A phenylalanine on a β-strand of the target, a DUF4286 domain-containing protein from Psychroflexus, lay at the heart of the binding site. The starting design, a 90-residue minibinder, set its first helix against this ring and paired its first strand with the adjoining target backbone. All structures and binding effects described here were predicted by computation, not measured.

Target sequence: MLIYNMTMNVDESIHLKWKQWLDESYIPSMLNTKKFSKALITQVMVNEEMGGITYSIQFTAPTESHLEAFQQVHKPKVESKFQQFKGKVVFFSSVLKVVSEH

Starting binder: NNSSSSSEALLELLKYAVIIIARAVRERDEASLEKARRIVKEIEKEYGLSIEELKDILKENGMEDLEINFSDGEKIDMSIDELFDHVKDQ

Modelled complex:
């Protein structure tokens, strides 16, 4: 089981529009790929020295093959949707392996 | 072992640091880069860790090489070492 983590920094001027898009378009689109079973959205609590709001969005992939298929087939199309925010969202992804839960 | 909130908070702050350094590098603006350096220094101080130890935490979490994306389509491809070299020695 793998976690595909998206870290996004969102300019305050577009935060409400971005959040609405996240909930109504991005998350459904990611889950509709059928490569993720769950999405967890958290806000990173930081000092506001650089501005913006930082979110961590974690998608659970059941197997490595699901994540590989997402990256090969779906990732470019989903990421093209960020262009509507111009330069006001910065993001990167990381992959974590689930080792244990207690 | 009371590390859950502290460890999770540190990793999220480091991901935030990755973004602010990348934004500063893209802008090639000394003021933005200095803010990024100050933020990394504050993280070092708060957690009692060196910049090398902070980088090791990111690498242990699968972030040795990064593709950082801006929503206008620009991308920055860097290793964690290359990224943090911009904020080293300040």

Each design was compared with its parent, the best sequence up to that point. Target residues are labelled as such, and all others belong to the binder.

## Design 1

E12K/K15Q/S71I changed Glu12 and Lys15 in helix 1, which touched target Val44 and Phe92 respectively, and loop residue Ser71, which hydrogen-bonded to the target backbone around Phe85 to Val89. The prediction was a large loss in affinity.

Lys12 bonded to target Thr42, and Gln15 stayed on target Phe92. Ile71 kept the main-chain pairing with target Val89 but lacked serine's side-chain bonds, and Asp72 lost its backbone bond to target Lys86. The missing hydroxyl may have contributed.

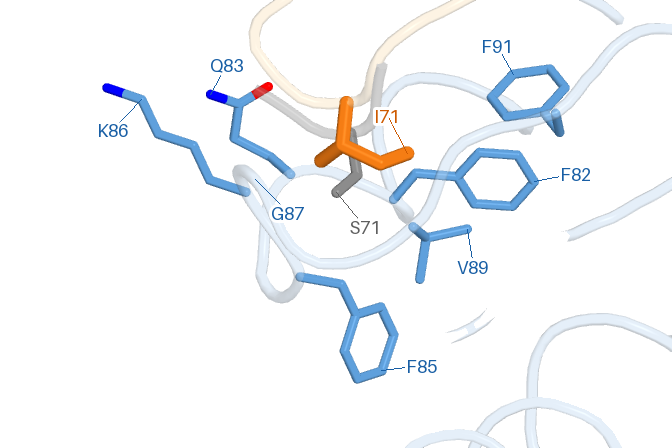
S71I near target Phe82, Phe85 and Val89, with the old side chain gray, the new one orange and target residues blue. Only one of the repeated predictions is pictured each time, with dashes for its possible hydrogen bonds; the text goes by what most predictions agree on, which may be fewer bonds.

## Design 2

E42N/E67V/S71Q replaced the same serine, along with Glu42 in helix 2, which had no stable target contact, and Glu67 in strand 1, which only grazed the target. Predicted binding was greatly reduced.

The complex could not be modelled reliably, so no contacts explained the result. Glutamine may have been too long for the serine's niche.

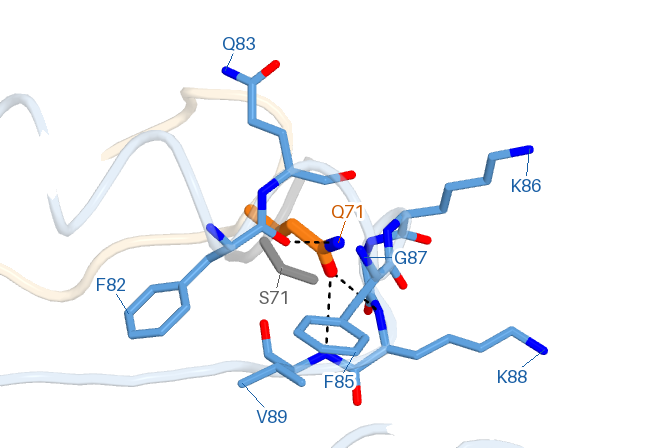
S71Q with target Phe82, Phe85, Lys88 and Val89.

## Design 3

I20K/I39V/N69T altered Ile20 and Ile39, which met target Met50 from helices 1 and 2, and Asn69 in strand 1, which paired with target Phe91. Binding held about steady in the model, and the parent was kept.

Lys20 bonded to the backbone of target Gly51, perhaps offsetting the reduced packing on target Met50. Thr69 preserved the strand pairing, which runs through main-chain atoms.

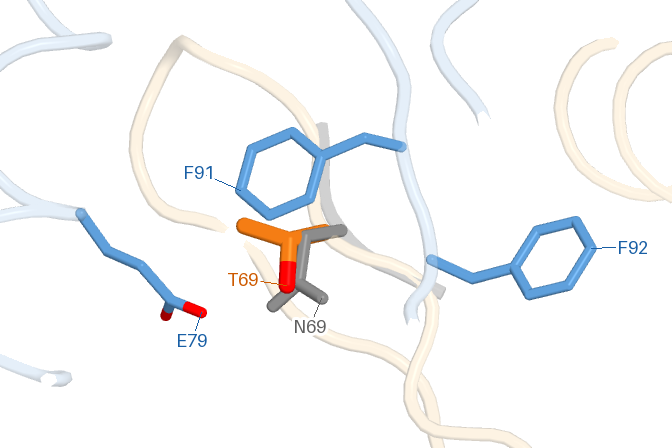
N69T beside target Phe91 and Phe92.

## Design 4

V18S/R38M/F70A replaced Val18 in helix 1 and Phe70 in strand 1, which rested on target Phe92 and Val90 respectively, and Arg38 in helix 2, which had no lasting contact. These substitutions appeared to impair modelled binding severely.

No dependable bound arrangement emerged. Trimming hydrophobic side chains probably removed cover from the target's nonpolar strand and may also have loosened the binder's own core.

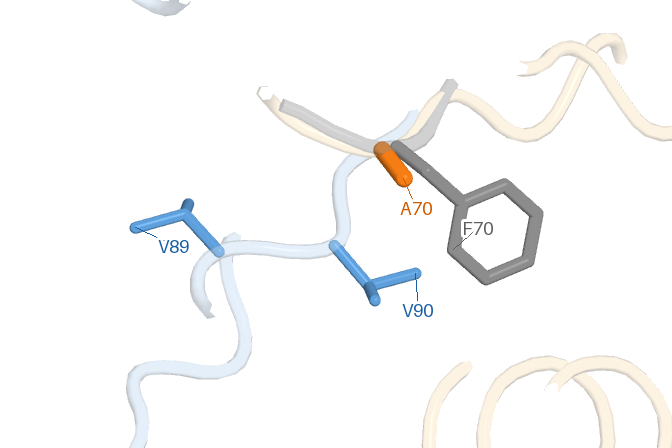
F70A with target Val89 and Val90.

## Design 5

E12N/K35M/M63F changed Glu12, next to target Val44; Lys35 in helix 2, next to target Met50; and loop residue Met63, against target Phe92 and Ser94. Computed binding suffered.

Each new side chain kept those partners, and Phe63 also reached target Leu96. The contacts did not account for the decline, but a wider hydrophobic footprint was evidently no guarantee of improvement.

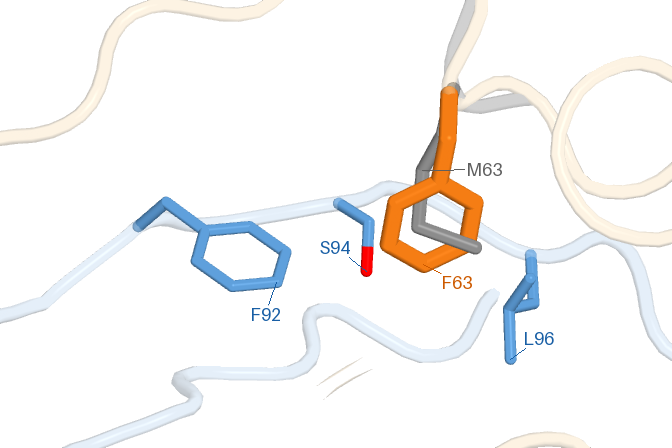
M63F near target Phe92, Ser94 and Leu96.

## Design 6

R23S/M63Q/L66M shortened Arg23 in helix 1, which hydrogen-bonded to target Asn9 and leaned on target Val90. It also changed Met63 and strand residue Leu66, both against target Phe92. The mutant was expected to bind less avidly than the parent.

Met66 held its contact, but Ser23 lost the hydrogen bond, Gln63 only skimmed the surface, and Ile20 left target Met50. Lost reach at position 23 and added polarity at 63 were both plausible causes.

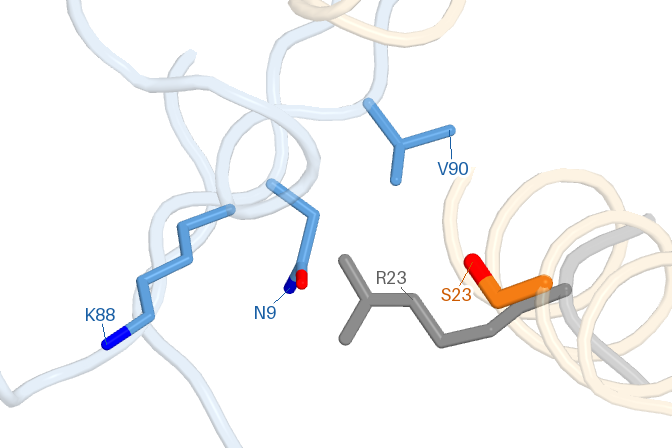
R23S near target Asn9, Lys88 and Val90.

## Design 7

L13I/M63S/S71Q altered Leu13, which brushed target Met45 and Val46 from helix 1, together with Met63 on target Phe92 and the backbone-binding Ser71. The model pointed to a steep loss in affinity.

The binder could not be placed with confidence. As in design 2, this happened with glutamine at position 71, although losing methionine's packing could also have mattered.

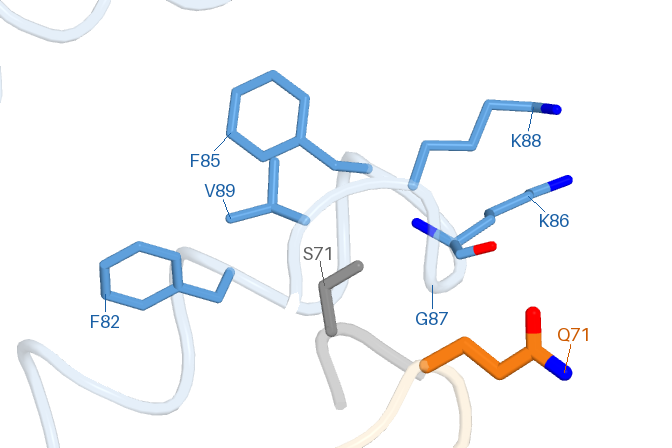
S71Q with target Phe82, Lys86, Gly87 and Val89.

## Design 8

Y16H/R23K/I57V changed Tyr16 in helix 1, which lay on target Val46 and Thr54; Arg23, the partner of target Asn9; and Ile57 in helix 3, which had no regular contact. Predicted binding was greatly improved, and this design became the parent.

His16 retained the packing and added hydrogen bonds to target Thr54 and the backbone of target Met50. Lys23 preserved arginine's contacts, Val57 stayed off the interface, and Ser71 traded bonds to target Phe85 and Lys86 for target Gly87. A compact ring able both to pack and to hydrogen-bond was the likeliest explanation, though Y16H was never tested alone.

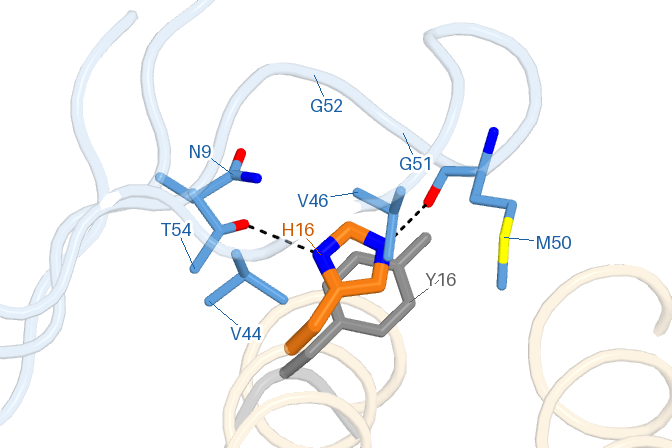
Y16H among target Val46, Met50 and Thr54.

## Design 9

H16V/E67F/I68M removed the histidine bonded to target Thr54 and changed strand residues Glu67 and Ile68, both in marginal contact around target Phe91. Binding dropped sharply in the model.

Val16 packed between target Val44, Val46, Met50 and Thr54 without hydrogen bonds. Met68 settled on target Val90 and Phe92, Phe67 remained peripheral, and Val18 came off target Phe92. The new nonpolar contacts apparently could not replace what was lost.

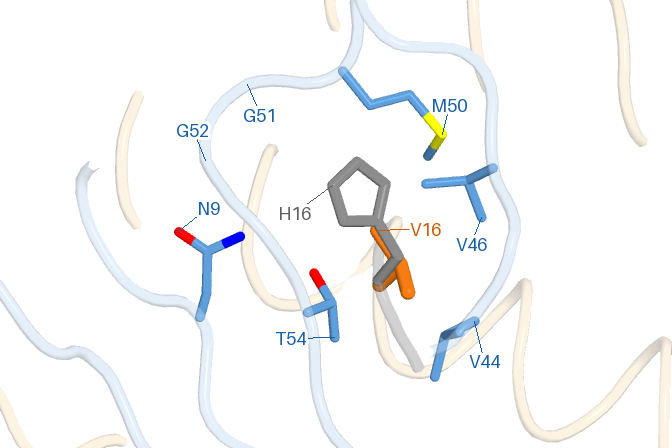
H16V among target Val44, Val46, Met50 and Thr54.

## Design 10

E12F/L13I/S71N changed Glu12 on target Val44, its lightly engaged neighbour Leu13, and Ser71, now bonded to the backbone of target Gly87, Lys88 and Val89. Predicted binding weakened.

Phe12 additionally touched target Ser56, while Ile13 stayed marginal. Asn71 bonded to the backbone of target Phe82, Phe85 and Gly87 but gave up the pairing with target Val89, suggesting that even a modestly larger polar group rearranged this loop contact.

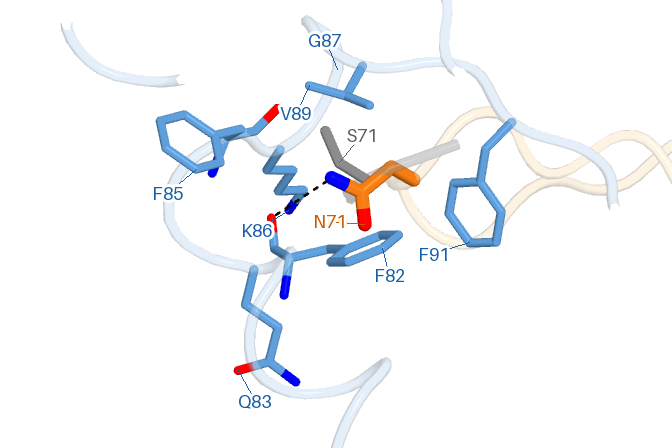
S71N near target Phe82, Phe85, Gly87 and Phe91.

## Design 11

L66R/I68T/N69Y reworked strand 1, where Leu66 touched target Phe92, Ile68 made only glancing contact, and Asn69 bonded to target Phe91 through both main chain and side chain. The mutant was expected to bind far less avidly than the parent.

Tyr69 kept only the main-chain bond, Arg66 and Thr68 lay against target Phe92, and Lys15 lost its bond to target Asn5. Polar groups probably made poor neighbours for the aromatic ring.

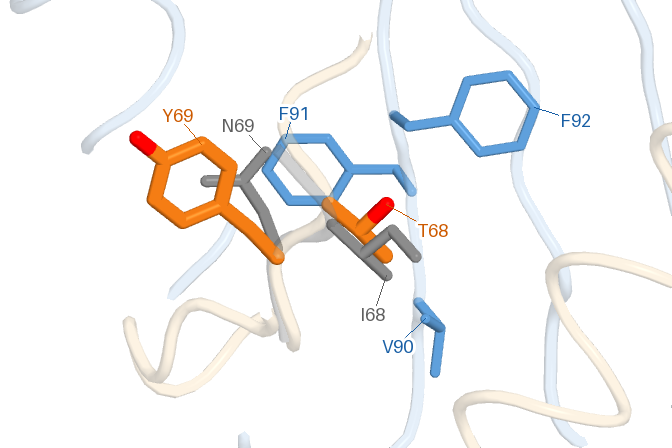
N69Y and I68T alongside target Val90, Phe91 and Phe92.

## Design 12

K23Q/M63Q/S71E replaced Lys23 at target Asn9, Met63 at target Phe92 and Ser94, and Ser71 at target Gly87 to Val89. The calculation indicated a large loss in affinity.

Gln23 maintained lysine's contacts, but Gln63 largely disengaged. Glu71 kept a bond to target Gly87 while losing target Phe82, Phe85 and Val89. A carboxylate was probably ill suited to a niche of aromatic rings and backbone carbonyls.

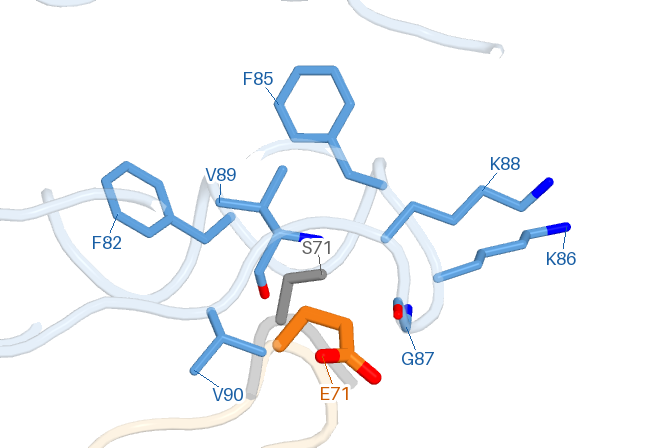
S71E near target Phe82, Lys86, Gly87 and Val89.

## Design 13

K15Q/N69M/S71Y changed Lys15, bonded to target Asn5; Asn69, paired with target Phe91; and Ser71, paired with target Val89. Computed binding was much reduced.

Gln15 bonded to target Ser94 instead, and Met69 retained the strand pairing. Tyr71 spread over target Phe82, Gln83 and the following loop without hydrogen-bonding, again suggesting that bulk was no substitute for serine's fit.

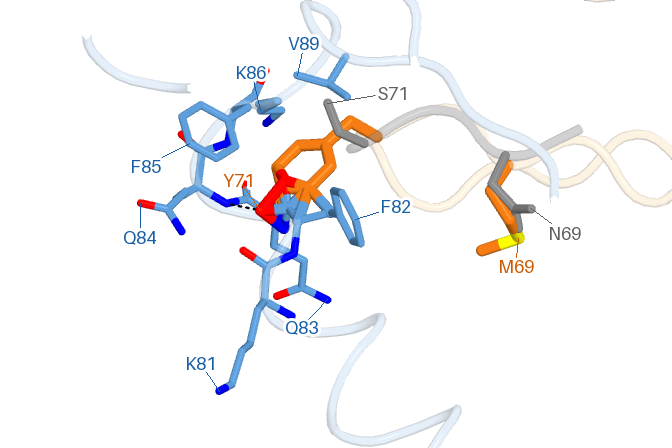
S71Y and N69M with target Phe82, Gln83, Phe85 and Lys86.

## Design 14

K15Q/I19R/K23Q ran along helix 1, where Ile19 covered target Asn9, Val90 and Phe92, and the flanking lysines bonded to target Asn5 and Asn9. Binding fell steeply in the model.

No trustworthy complex was obtained. Both glutamines had appeared separately in designs that still docked, so the likeliest cause was arginine's charge on the hydrophobic centre of the site.

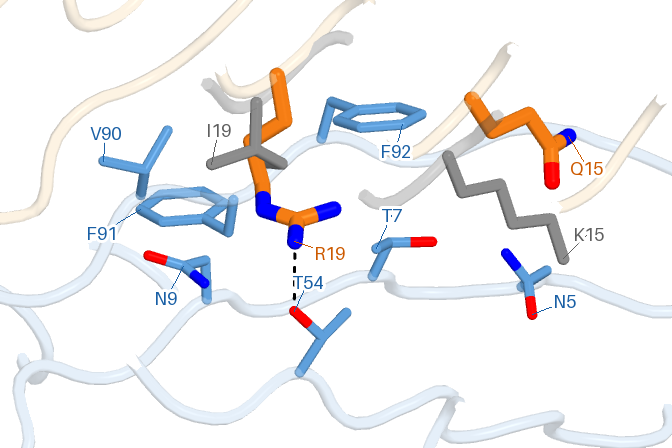
I19R and K15Q with target Asn5, Asn9, Val90 and Phe92.

## Design 15

N1S/K15R/K41R exchanged Lys15, which bonded to target Asn5 and lay on target Phe92. Neither the terminal Asn1 nor Lys41 in helix 2 had a persistent contact. The substitutions appeared to improve predicted binding, and the design became the parent.

Arg15 packed against target Asn5 and Phe92 without the hydrogen bond, while Ser1 and Arg41 stayed clear. The flat guanidinium group may have covered this surface better, but indirect effects of the other substitutions could not be excluded.

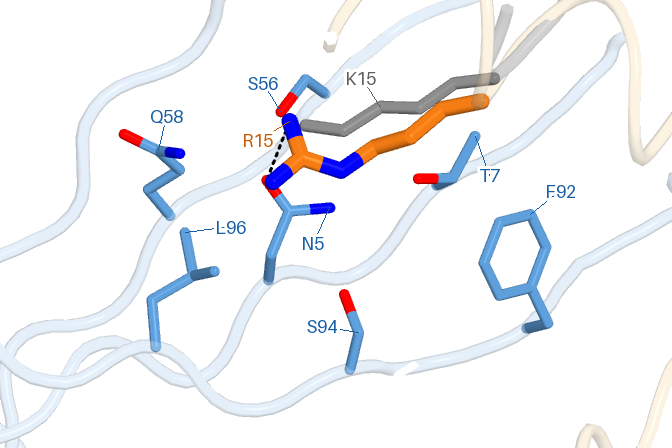
K15R near target Asn5, Phe92 and Ser94.

## Design 16

L13V/K23W/K35F changed Lys23, the hydrogen-bond partner of target Asn9, along with Leu13 and Lys35, which now only brushed the target near its Val46 and Met50 respectively. Modelled binding suffered.

Trp23 stayed on target Val90 but lost the bond. Phe35 gained packing on target Glu49, Met50 and Gly51, and Val13 remained marginal. As in design 6, losing the link to target Asn9 may have been costly.

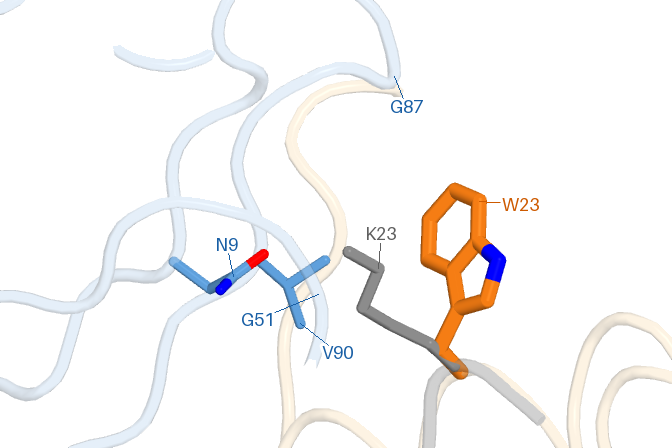
K23W near target Asn9 and Val90.

## Design 17

E12L/H16V/K23I placed aliphatic residues where Glu12 touched target Val44 and where His16 and Lys23 bonded to target Thr54 and Asn9. The mutant was expected to bind much less avidly than the parent.

Leu12, Val16 and Ile23 all made packing contacts, but those hydrogen bonds disappeared, and new ones from Lys35 to the target backbone did not compensate. This face of helix 1 seemed to need polar partners for the target's polar side chains.

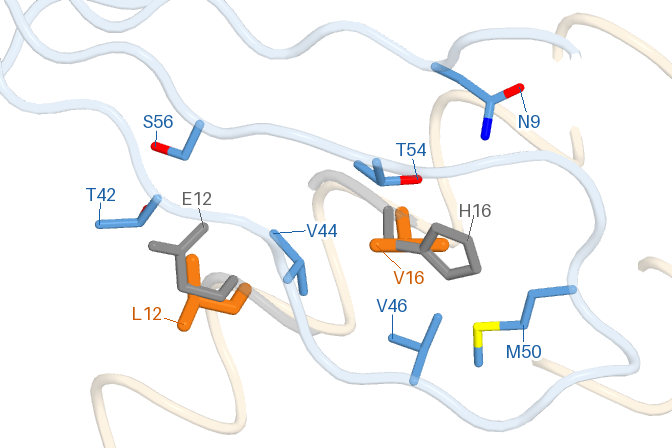
H16V and E12L near target Val44, Met50 and Thr54.

## Design 18

R15Q/K35R/L66I altered Arg15, against target Asn5 and Phe92; Leu66, also on that ring; and the peripheral Lys35. The prediction was a loss in affinity.

Gln15 kept target Phe92 but no longer reached target Asn5, and Arg35 stayed at the fringe. The β-branched Ile66 drew back from the ring as Ile68 moved in. Poorer coverage around target Phe92 was a plausible cause.

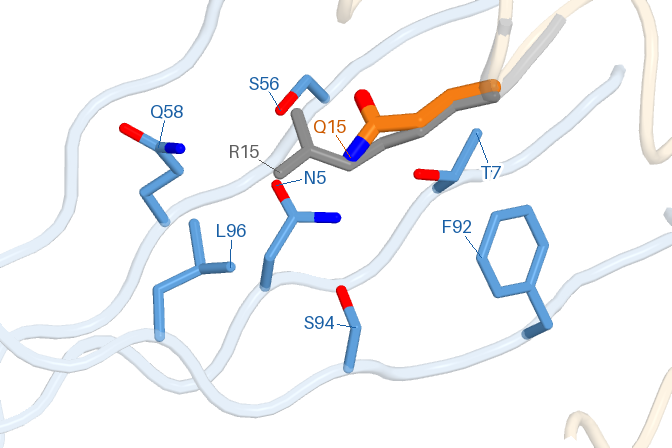
R15Q near target Asn5, Thr7 and Phe92.

## Design 19

R38Q/E42K/E46Y changed helix 2, where Arg38 now formed a salt bridge with target Glu48, Glu42 sat close to that same negative charge, and Glu46 had no stable contact. Predicted binding was essentially unchanged, and the parent was retained.

None of the new residues engaged the target consistently. Removing an attraction and a repulsion together may have cancelled out, or these charges may have mattered little.

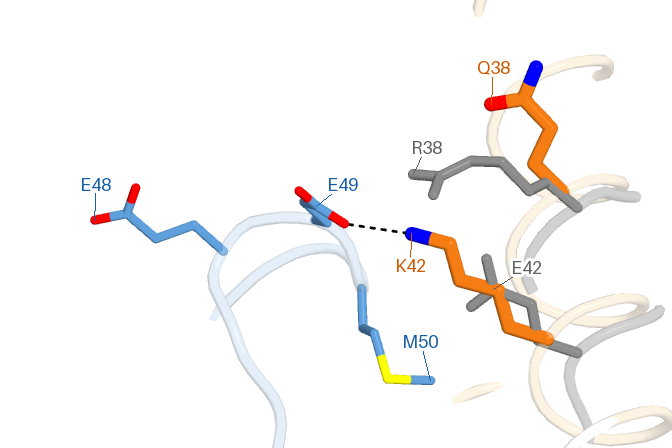
E42K and R38Q with target Glu48, Glu49 and Met50.

## Final design and interface requirements

The best sequence was design 15, which carried N1S/K15R/Y16H/R23K/K41R/I57V. It was predicted to bind far better than the starting design, and its interface was modelled with confidence.

Final binder: SNSSSSSEALLELLRHAVIIIAKAVRERDEASLEKARRIVREIEKEYGLSIEELKDVLKENGMEDLEINFSDGEKIDMSIDELFDHVKDQ

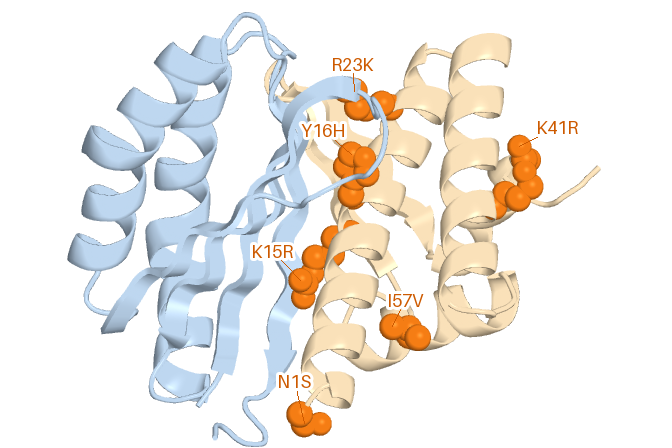
The final complex, with the target pale blue, the binder pale orange and side chains that differ from the start as orange spheres.

Because substitutions always came in groups, the preferences at individual positions remained inferences. The predictions favored hydrophobic cover for target Val90 and Phe92, supplied by Val18, Ile19, Met63, Leu66 and Phe70. Around this core they favored polar residues of suitable reach: arginine at 15 against target Asn5 and Phe92, histidine at 16 bonded to target Thr54, and a long donor such as lysine at 23 bonded to target Asn9. Along the target's strand edge, they favored backbone pairing from position 69, where asparagine or threonine served, and a small, hydrogen-bonding serine at 71.

Helix 2 appeared comparatively tolerant. The changes to avoid, according to the predictions, were larger residues at 71, polar or truncated side chains in the hydrophobic core, and nonpolar packing gained at the expense of the hydrogen bonds from positions 16 and 23.